The binder, an antibody Fv, covered a surface built mostly from β-strands on the U6 snRNA-associated Sm-like protein LSm5. This surface combined an exposed strand edge, hydrophobic side chains and a group of acidic residues. All structures and binding outcomes described here came from computation, and none was measured.

Target sequence: MTSQLLPLELIDKCIGSRIWVIMKGEREFVGTLSGFDDYVNMVLEDVTEYEDTPQGKKVTHQEQILLNGNNICMLIPGGVGPEGAQ

Starting design: VH: QVQLVQSGAEVKKPGSSVKVSCKASGGSFGFVTISWVRQAPGQGLEWMGGILPIRQTPNYAQKFQGRVTITADESTSTAYMELSSLRSEDTAVYYCARKIPETIDVDSPTPSLKDIWGQGTTVTVSS VL: QSALTQPASVSASPGQSITISCTGTSSDVRGIKYVSWYQQHPGKAPKLLIFDVSNRSSGVSHRFSGSKSGNTASLTISGLQAEDEADYYCSSRDSGRNRVFGTGTKVTVL

Here is the predicted structure of the unmutated complex.
Amino acid sequence: MTSQLLPLELIDKCIGSRIWVIMKGEREFVGTLSGFDDYVNMVLEDVTEYEDTPQGKKVTHQEQILLNGNNICMLIPGGVGPEGAQ
Amino acid sequence: QVQLVQSGAEVKKPGSSVKVSCKASGGSFGFVTISWVRQAPGQGLEWMGGILPIRQTPNYAQKFQGRVTITADESTSTAYMELSSLRSEDTAVYYCARKIPETIDVDSPTPSLKDIWGQGTTVTVSS
Amino acid sequence: QSALTQPASVSASPGQSITISCTGTSSDVRGIKYVSWYQQHPGKAPKLLIFDVSNRSSGVSHRFSGSKSGNTASLTISGLQAEDEADYYCSSRDSGRNRVFGTGTKVTVL
């Protein structure tokens, strides 16, 4: 399963809820979905970002981000993320 | 080019209402909260409230609850702030503002943020 | 009163460094998770310097840096210059998604 696009109706039900977004290129995000468009570009709030680096998993926090829908590999409604960030 | 353009200055009597418009141009209107911030002469910044247009859900500072109404019209890309029961201490410059996150993708590793403020609308309340 | 407290004024000579504190005073803003810092010159709209505690906004000099420890965020201006004379505000979100501005700090360059 290399990519799976959820129906827009299912994504719409996630507005206001936590979602785990896995992007191409070893970056993952957990945040509250505040909005999205028909191309699944997403605005997340209260975000934890996980990035795999040669020195280990980097964890950062952002109040708000905009994700490019073209780079989304997986959406996990209610997901808590990889946990165990280093 | 992203801009916020506000309606012009107003002079109002105590007890009346004022409605300030904020038209957004360039960029997405629906995904980004529009905030309203005022500043009385010689005073600090005071957040009044905001709205996320796609959800049509305003939130208000407690101080203004019951007197302020914030709305957004996606079809015109315009937000409005209406303040009722005006008093002389409501004399201030009123700003609309947005913090627009830039897109994060595979090739954009650092989050960035575009900070946009309207030009301000002076509201003077005098008898 | 504001839930974010700043010193009323700070002054220093050109070339020196200053630090402006911003302390959460209520449980609603405890932790100061997403602090922003704004600069405002007289007669102008505020300008964002720092967001998410330590990220500089585009075009902002590296002389400005942000940090936090516990319930206090700090803006540091190194190599103070005449144009840094302005009012500075911190801002954060409370637990209910409302925004709060700090009480403001006037920076004077001696």

Binder residues carry the prefix H: or L: for the heavy or light chain, target residues carry none, and numbering is sequential along each chain. In the starting model, CDR-H3 ran along the target from Q64 to N68, CDR-H1 and CDR-H2 covered the stretch from S34 to D37, and the light chain faced E45, D46 and E63. Each round was built on, and compared with, the best design so far, here called the working design.

## Round 1: H:F31L/L:D52Q

H:F31L/L:D52Q left the predicted hold on the target much tighter than that of the starting design. In CDR-H1, H:F31 had rested against G35, F36, D37 and V43; the smaller leucine kept F36 and D37 and reached N41 and L66. In CDR-L2, L:D52 had hydrogen-bonded to the backbone of E63 while sitting near that residue's negative charge. Glutamine retained this bond and the contact with Q62, and added a bond to the backbone of H61. Relief of repulsion and a better hydrophobic fit may both have helped, although their shares could not be separated. The double mutant became the working design.

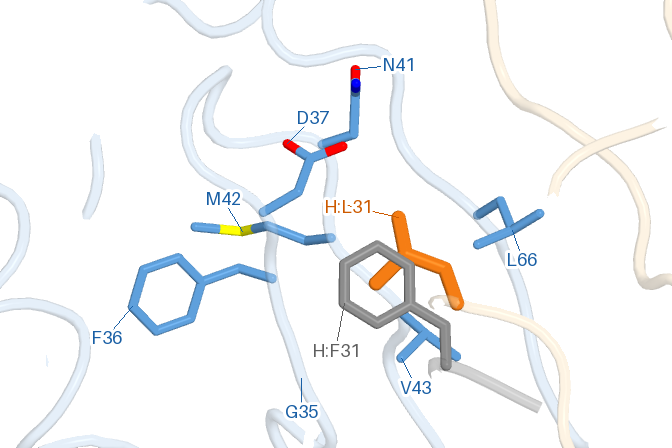
H:F31L among target residues including F36, D37, N41 and L66, with the old side chain gray, the new one orange and the target's residues blue. Only one of the repeated predictions is pictured each time, with dashes for its possible hydrogen bonds; the text counts only contacts that most of the models share.

## Round 2: L:K33R

Predicted binding strength for the L:K33R variant seemed about level with that of the working design. The lysine, in CDR-L1, had no persistent partner on the target, whereas the longer arginine lay against H61. This extra contact apparently added little, and lysine was retained.

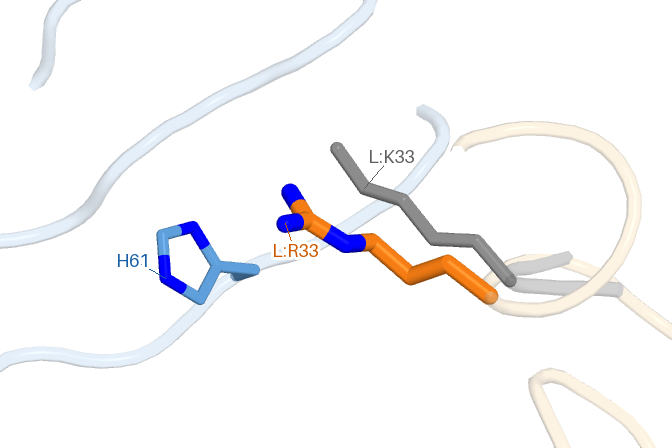
L:K33R beside target residue H61.

## Round 3: H:L31I

The computed binding outlook for H:L31I was strongly negative. Isoleucine still touched F36, D37 and N41 but no longer reached L66, and the contacts of H:R55 with G35 and H:T103 with L66 also disappeared. Because the two side chains are isomers, shape was the likely cause: branching next to the backbone may have suited this space poorly. Leucine stayed.

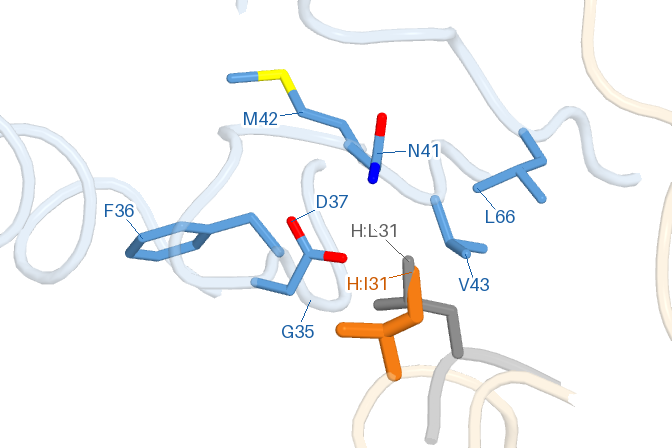
H:L31I with neighbouring target residues, including F36, D37, N41 and L66.

## Round 4: H:T103S/L:R97G

H:T103S/L:R97G loosened the modelled hold relative to the working design. In CDR-H3, H:T103 had leaned on L66, which serine, lacking the methyl group, only grazed. In CDR-L3, glycine removed the salt bridge from L:R97 to E45, while L:K33 replaced L:R93 as a partner of D46. Either the thinner packing or the lost charge pairing could have been responsible, and neither mutation was kept.

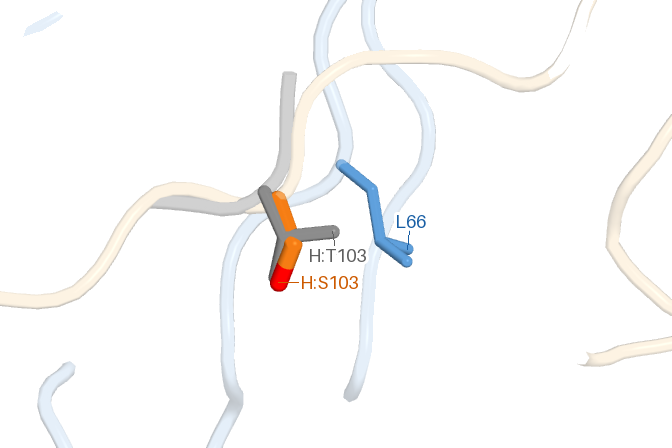
H:T103S next to target residue L66.

## Round 5: L:Q52R

The L:Q52R variant was predicted to bind far more weakly than the working design. Glutamine had bonded to the backbone of H61 and E63 and lain against Q62, but with arginine the binder could not be placed reliably. A positive charge near E63 was evidently not enough. The longer side chain may have fitted badly so close to the target backbone, though no dependable contacts were available to show this. Glutamine remained.

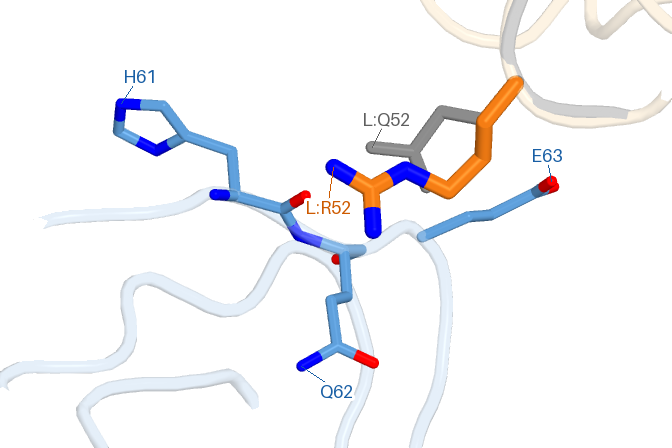
L:Q52R superimposed on the earlier design's pose, with target residues H61, Q62 and E63.

## Round 6: L:R99K

For L:R99K, the predicted effect on binding was negative. This CDR-L3 arginine had formed a salt bridge with E63, whereas lysine found no lasting contact, and a bridge from L:R30 to D46 was also lost. Since the charge was unchanged, the reach and hydrogen-bonding geometry of arginine probably mattered. The mutation was discarded.

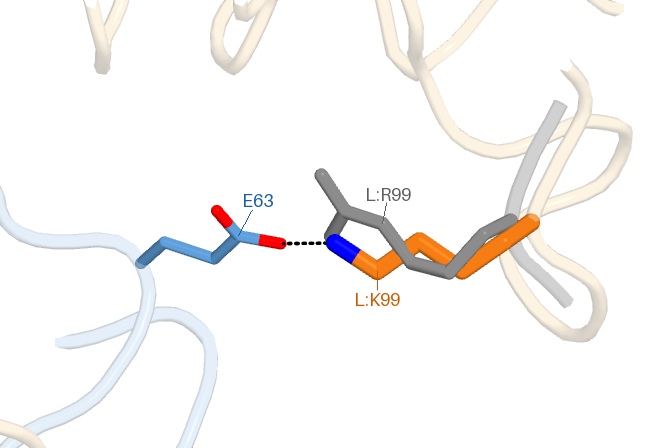
L:R99K and target residue E63.

## Round 7: L:R93L

L:R93L left the binder with a looser predicted grip than the working design. From CDR-L3, L:R93 had paired with both D46 and E63, while leucine merely rested against E63. L:K33 took over from L:R30 in bridging to D46, but this apparently did not make up for placing a hydrophobic group among acidic side chains. Arginine was kept.

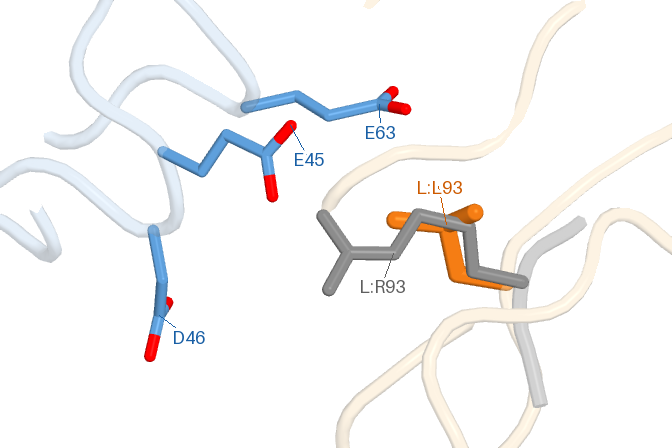
L:R93L facing target residues E45, D46 and E63.

## Round 8: L:Y34F

Computed binding strength for the L:Y34F variant appeared lower than for the working design. The CDR-L1 tyrosine had lain across D46, Q62 and E63 and hydrogen-bonded to D46. Phenylalanine preserved the packing and extended it to H61, but the hydrogen bond vanished, as did the bridge from L:R30 to D46. The hydroxyl thus seemed to supply something the ring alone could not, and tyrosine stayed.

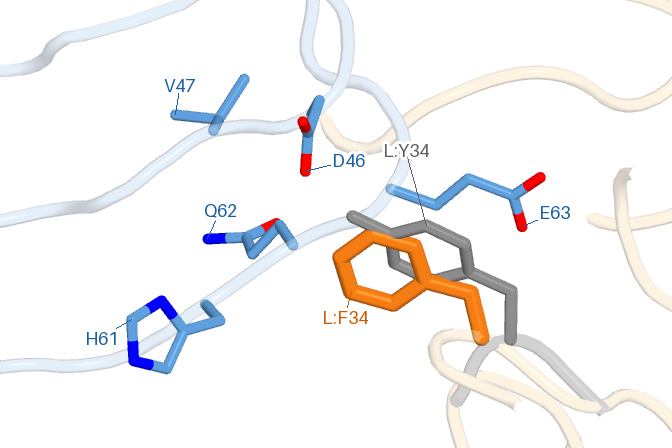
L:Y34F with target residues D46, V47, H61, Q62 and E63.

## Round 9: H:I104S/L:Y34S

The modelled binding outlook for H:I104S/L:Y34S was sharply negative. In CDR-H3, H:I104 had nestled against F29, I65 and L67 while its backbone hydrogen-bonded to those of L66 and N68. Serine there held no stable contact, L:S34 only brushed Q62, and the binder adopted a different pose. Removing large side chains from both chains probably deprived it of its anchors, although the cost of each was not isolated. The pair was rejected.

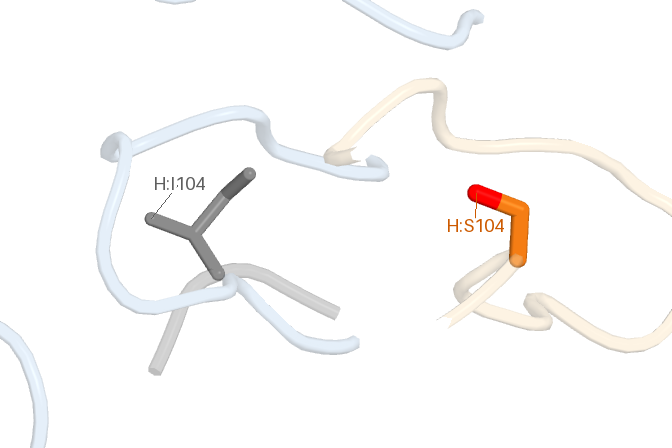
H:I104S with the old binder superimposed on the new pose, and no target residue near enough to be drawn.

## Round 10: H:E102R

H:E102R tightened the predicted hold compared with the working design. The CDR-H3 glutamate had engaged the target only through a main-chain hydrogen bond to L66. Arginine kept that bond, formed a salt bridge with E49, and both touched and hydrogen-bonded to Q62. H:V106 also gained a backbone hydrogen bond to N71. These additions seemed to outweigh the nearby positive charge of R27 and the loss of the bridge from L:R30 to D46. The variant became the working design.

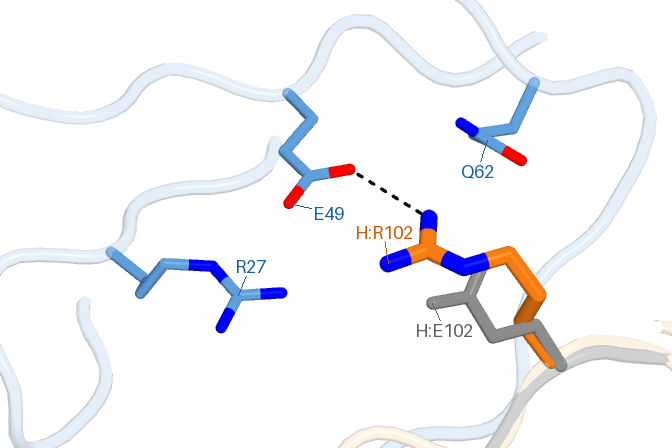
H:E102R among target residues R27, E49 and Q62.

## Round 11: H:I54Y

Predicted binding for the H:I54Y variant fell below that of the new working design. In CDR-H2, isoleucine had scarcely reached F36 and D37; tyrosine settled against both and hydrogen-bonded to the backbone and side chain of D38. Elsewhere, H:L31 gained contact with D37, L:Y34 with Q62 and L:R30 with D46, while H:L52 parted from S34 and H:R55 from I15. The bulky ring may have displaced its own loop, but with so many gains the contacts did not clearly explain the result. Isoleucine was retained.

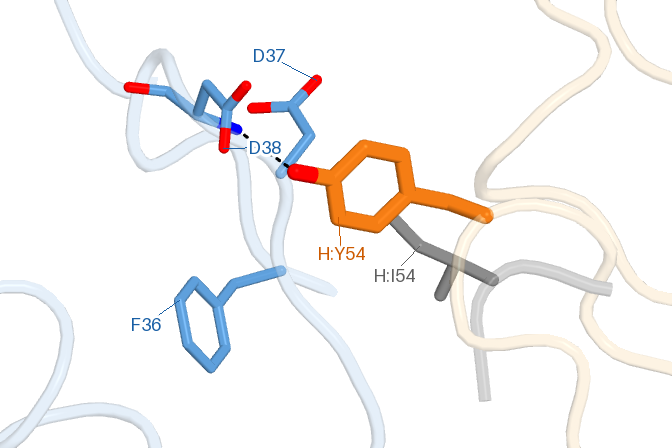
H:I54Y beside target residues F36, D37 and D38.

## Round 12: H:P101G/L:R97K

The expected effect of H:P101G/L:R97K on binding was strongly unfavorable. In CDR-H3, H:P101 had sat against Q64, I65 and L66, and L:R97 had paired with E45, but the variant yielded no trustworthy arrangement on the target. Glycine may have made the loop too flexible, and lysine may have reached E45 less well. Neither idea could be checked against contacts, and both mutations were dropped.

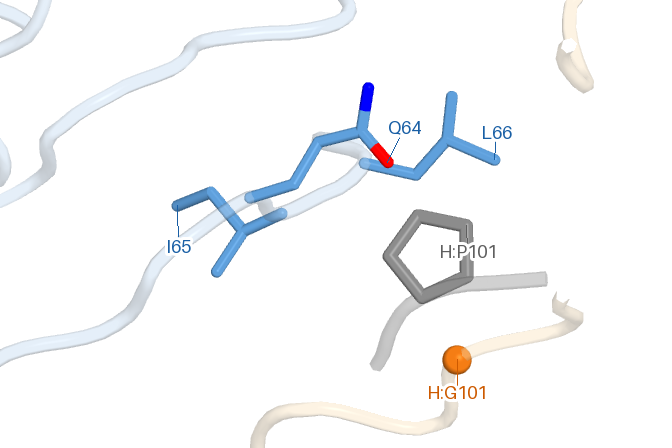
H:P101G overlaid on the earlier design's pose, with target residues Q64, I65 and L66.

## Round 13: L:Y34H/L:R97S

L:Y34H/L:R97S left the computed hold looser than in the working design. Histidine still touched E63 but lost the tyrosine's packing and hydrogen bond with D46, and serine gave up the salt bridge to E45. A new contact between H:L52 and V43 apparently did not offset these combined losses at the acidic patch. The working design was unchanged.

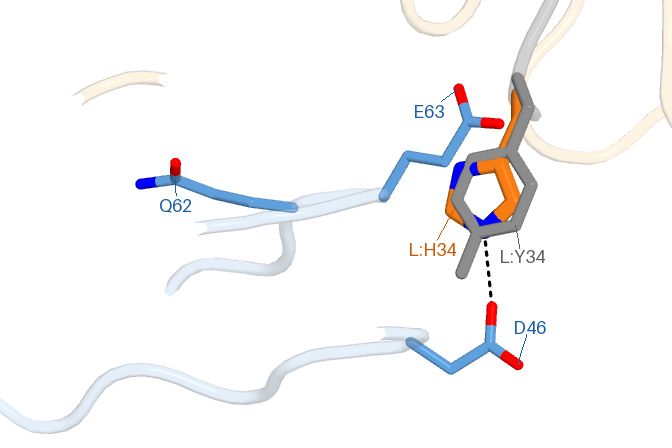
L:Y34H near target residues D46, Q62 and E63.

## Round 14: L:Y34D

Modelled binding strength for the L:Y34D variant seemed far lower than for the working design. Aspartate replaced the ring's contacts with a negative charge close to D46 and E63. H:R102 also lost its interactions with Q62, although L:R93 came to rest on E63. Repulsion added to lost packing plausibly explained why this change fared so badly, and it was not carried forward.

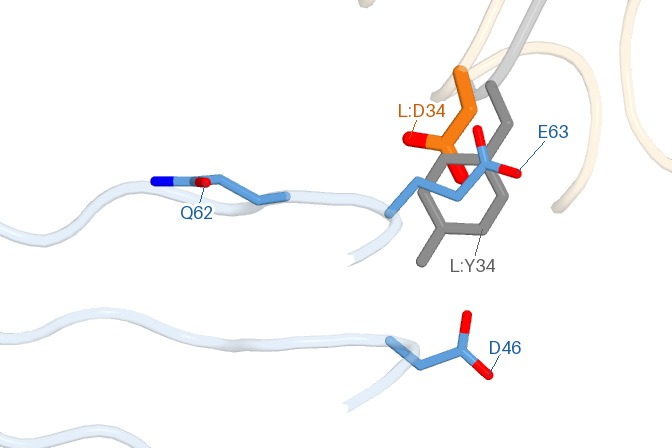
L:Y34D shown with target residues D46, Q62 and E63.

## Round 15: H:R102V

The binding forecast for H:R102V was negative. Valine preserved the main-chain bond to L66 but none of the interactions with E49 or Q62. Further along the loop, H:T103 lost its packing with L66, H:D105 its packing with N68, and H:V106 its bond to N71. Escaping the charge of R27 did not compensate, which suggested that arginine helped to seat the loop as a whole. It remained in place.

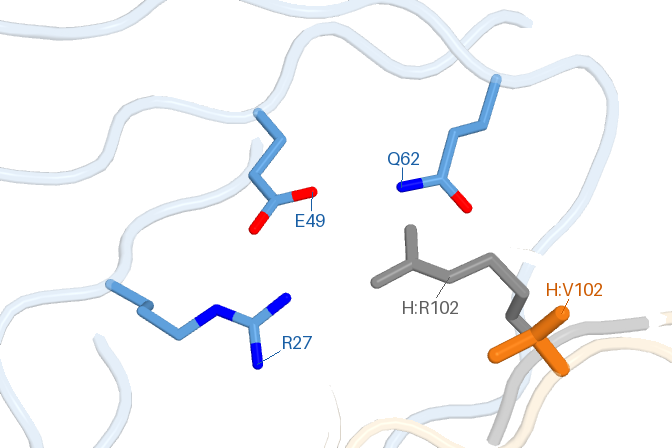
H:R102V with target residues R27, E49 and Q62.

## Round 16: H:L31W/L:Q52L

H:L31W/L:Q52L greatly loosened the predicted hold relative to the working design. H:L31 had fitted against G35, F36, N41 and L66, and L:Q52 had bonded to the target backbone, but the variant had no reliable binding geometry. Tryptophan may have been too large for its site, and a leucine side chain cannot form glutamine's hydrogen bonds. The two effects were not separated, and neither mutation was adopted.

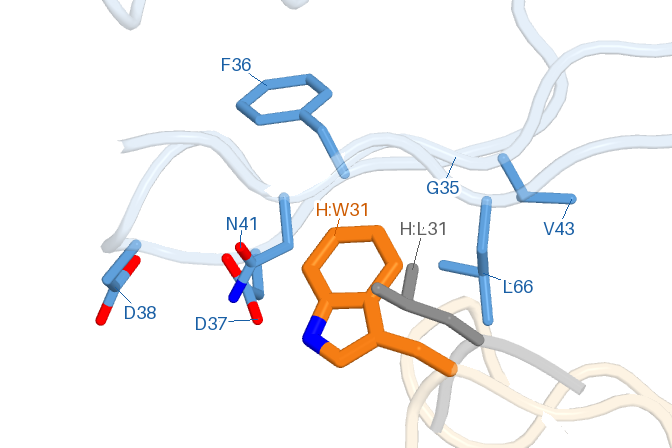
H:L31W placed on the earlier design's pose, with target residues including G35, F36, N41 and L66.

## Round 17: H:P101L/H:R102N

Expected binding strength for the H:P101L/H:R102N variant was far below that of the working design. The mutations removed both the proline lying along Q64 to L66 and the arginine reaching E49 and Q62, and no credible complex emerged from which to read new contacts. An altered loop shape, the missing salt bridge or both could have been the cause. The pair was set aside.

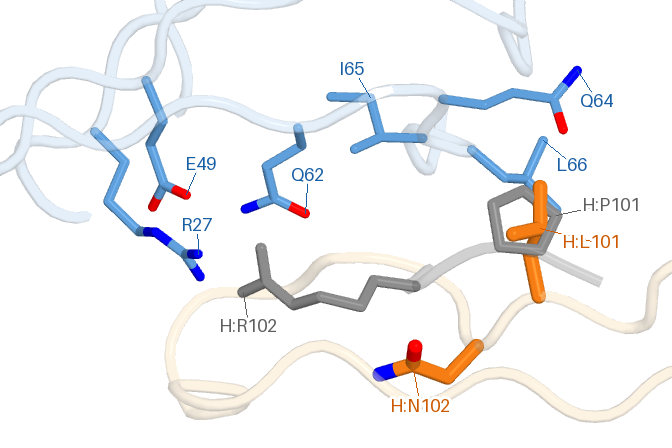
H:P101L/H:R102N with target residues R27, E49, Q62, Q64, I65 and L66.

## The resulting design

The best design overall carried H:F31L/H:E102R/L:D52Q. It was predicted to bind far better than the starting design, with moderate confidence in its modelled interface.

Final design: VH: QVQLVQSGAEVKKPGSSVKVSCKASGGSFGLVTISWVRQAPGQGLEWMGGILPIRQTPNYAQKFQGRVTITADESTSTAYMELSSLRSEDTAVYYCARKIPRTIDVDSPTPSLKDIWGQGTTVTVSS VL: QSALTQPASVSASPGQSITISCTGTSSDVRGIKYVSWYQQHPGKAPKLLIFQVSNRSSGVSHRFSGSKSGNTASLTISGLQAEDEADYYCSSRDSGRNRVFGTGTKVTVL

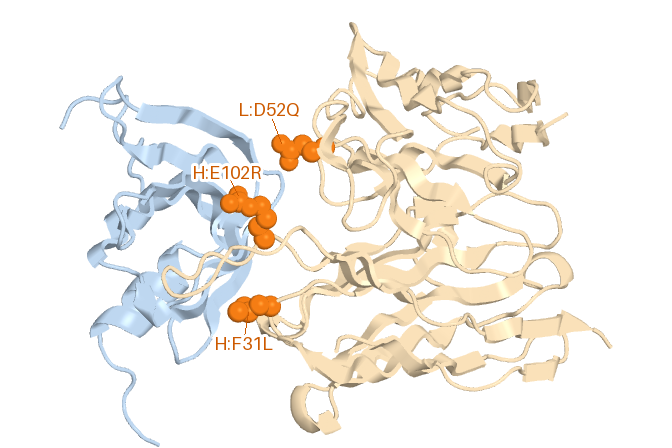
The whole final complex, with the target pale blue, the binder pale orange and the side chains that differ from the start shown as orange spheres.

On the heavy chain, the predictions favored a CDR-H3 whose backbone paired with L66 and N68, with arginine at H:102 reaching E49 and Q62. Proline at H:101, threonine at H:103 and a hydrophobic isoleucine at H:104 also appeared useful, though each was changed only alongside another residue. At H:31, leucine spanned F36, N41 and L66 and was strongly preferred to its β-branched isomer.

On the light chain, the predictions favored side chains that complemented the acidic patch of E45, D46 and E63. These were arginines at L:93 and L:99, and probably L:97, a tyrosine at L:34 offering both ring and hydroxyl, and a neutral glutamine at L:52 bonding to the target backbone. They argued against negative charge beside this patch, lysine as a substitute for arginine at L:99, and enlargement to arginine at L:52 or tyrosine at H:54, even where the charge looked suitable or new contacts formed.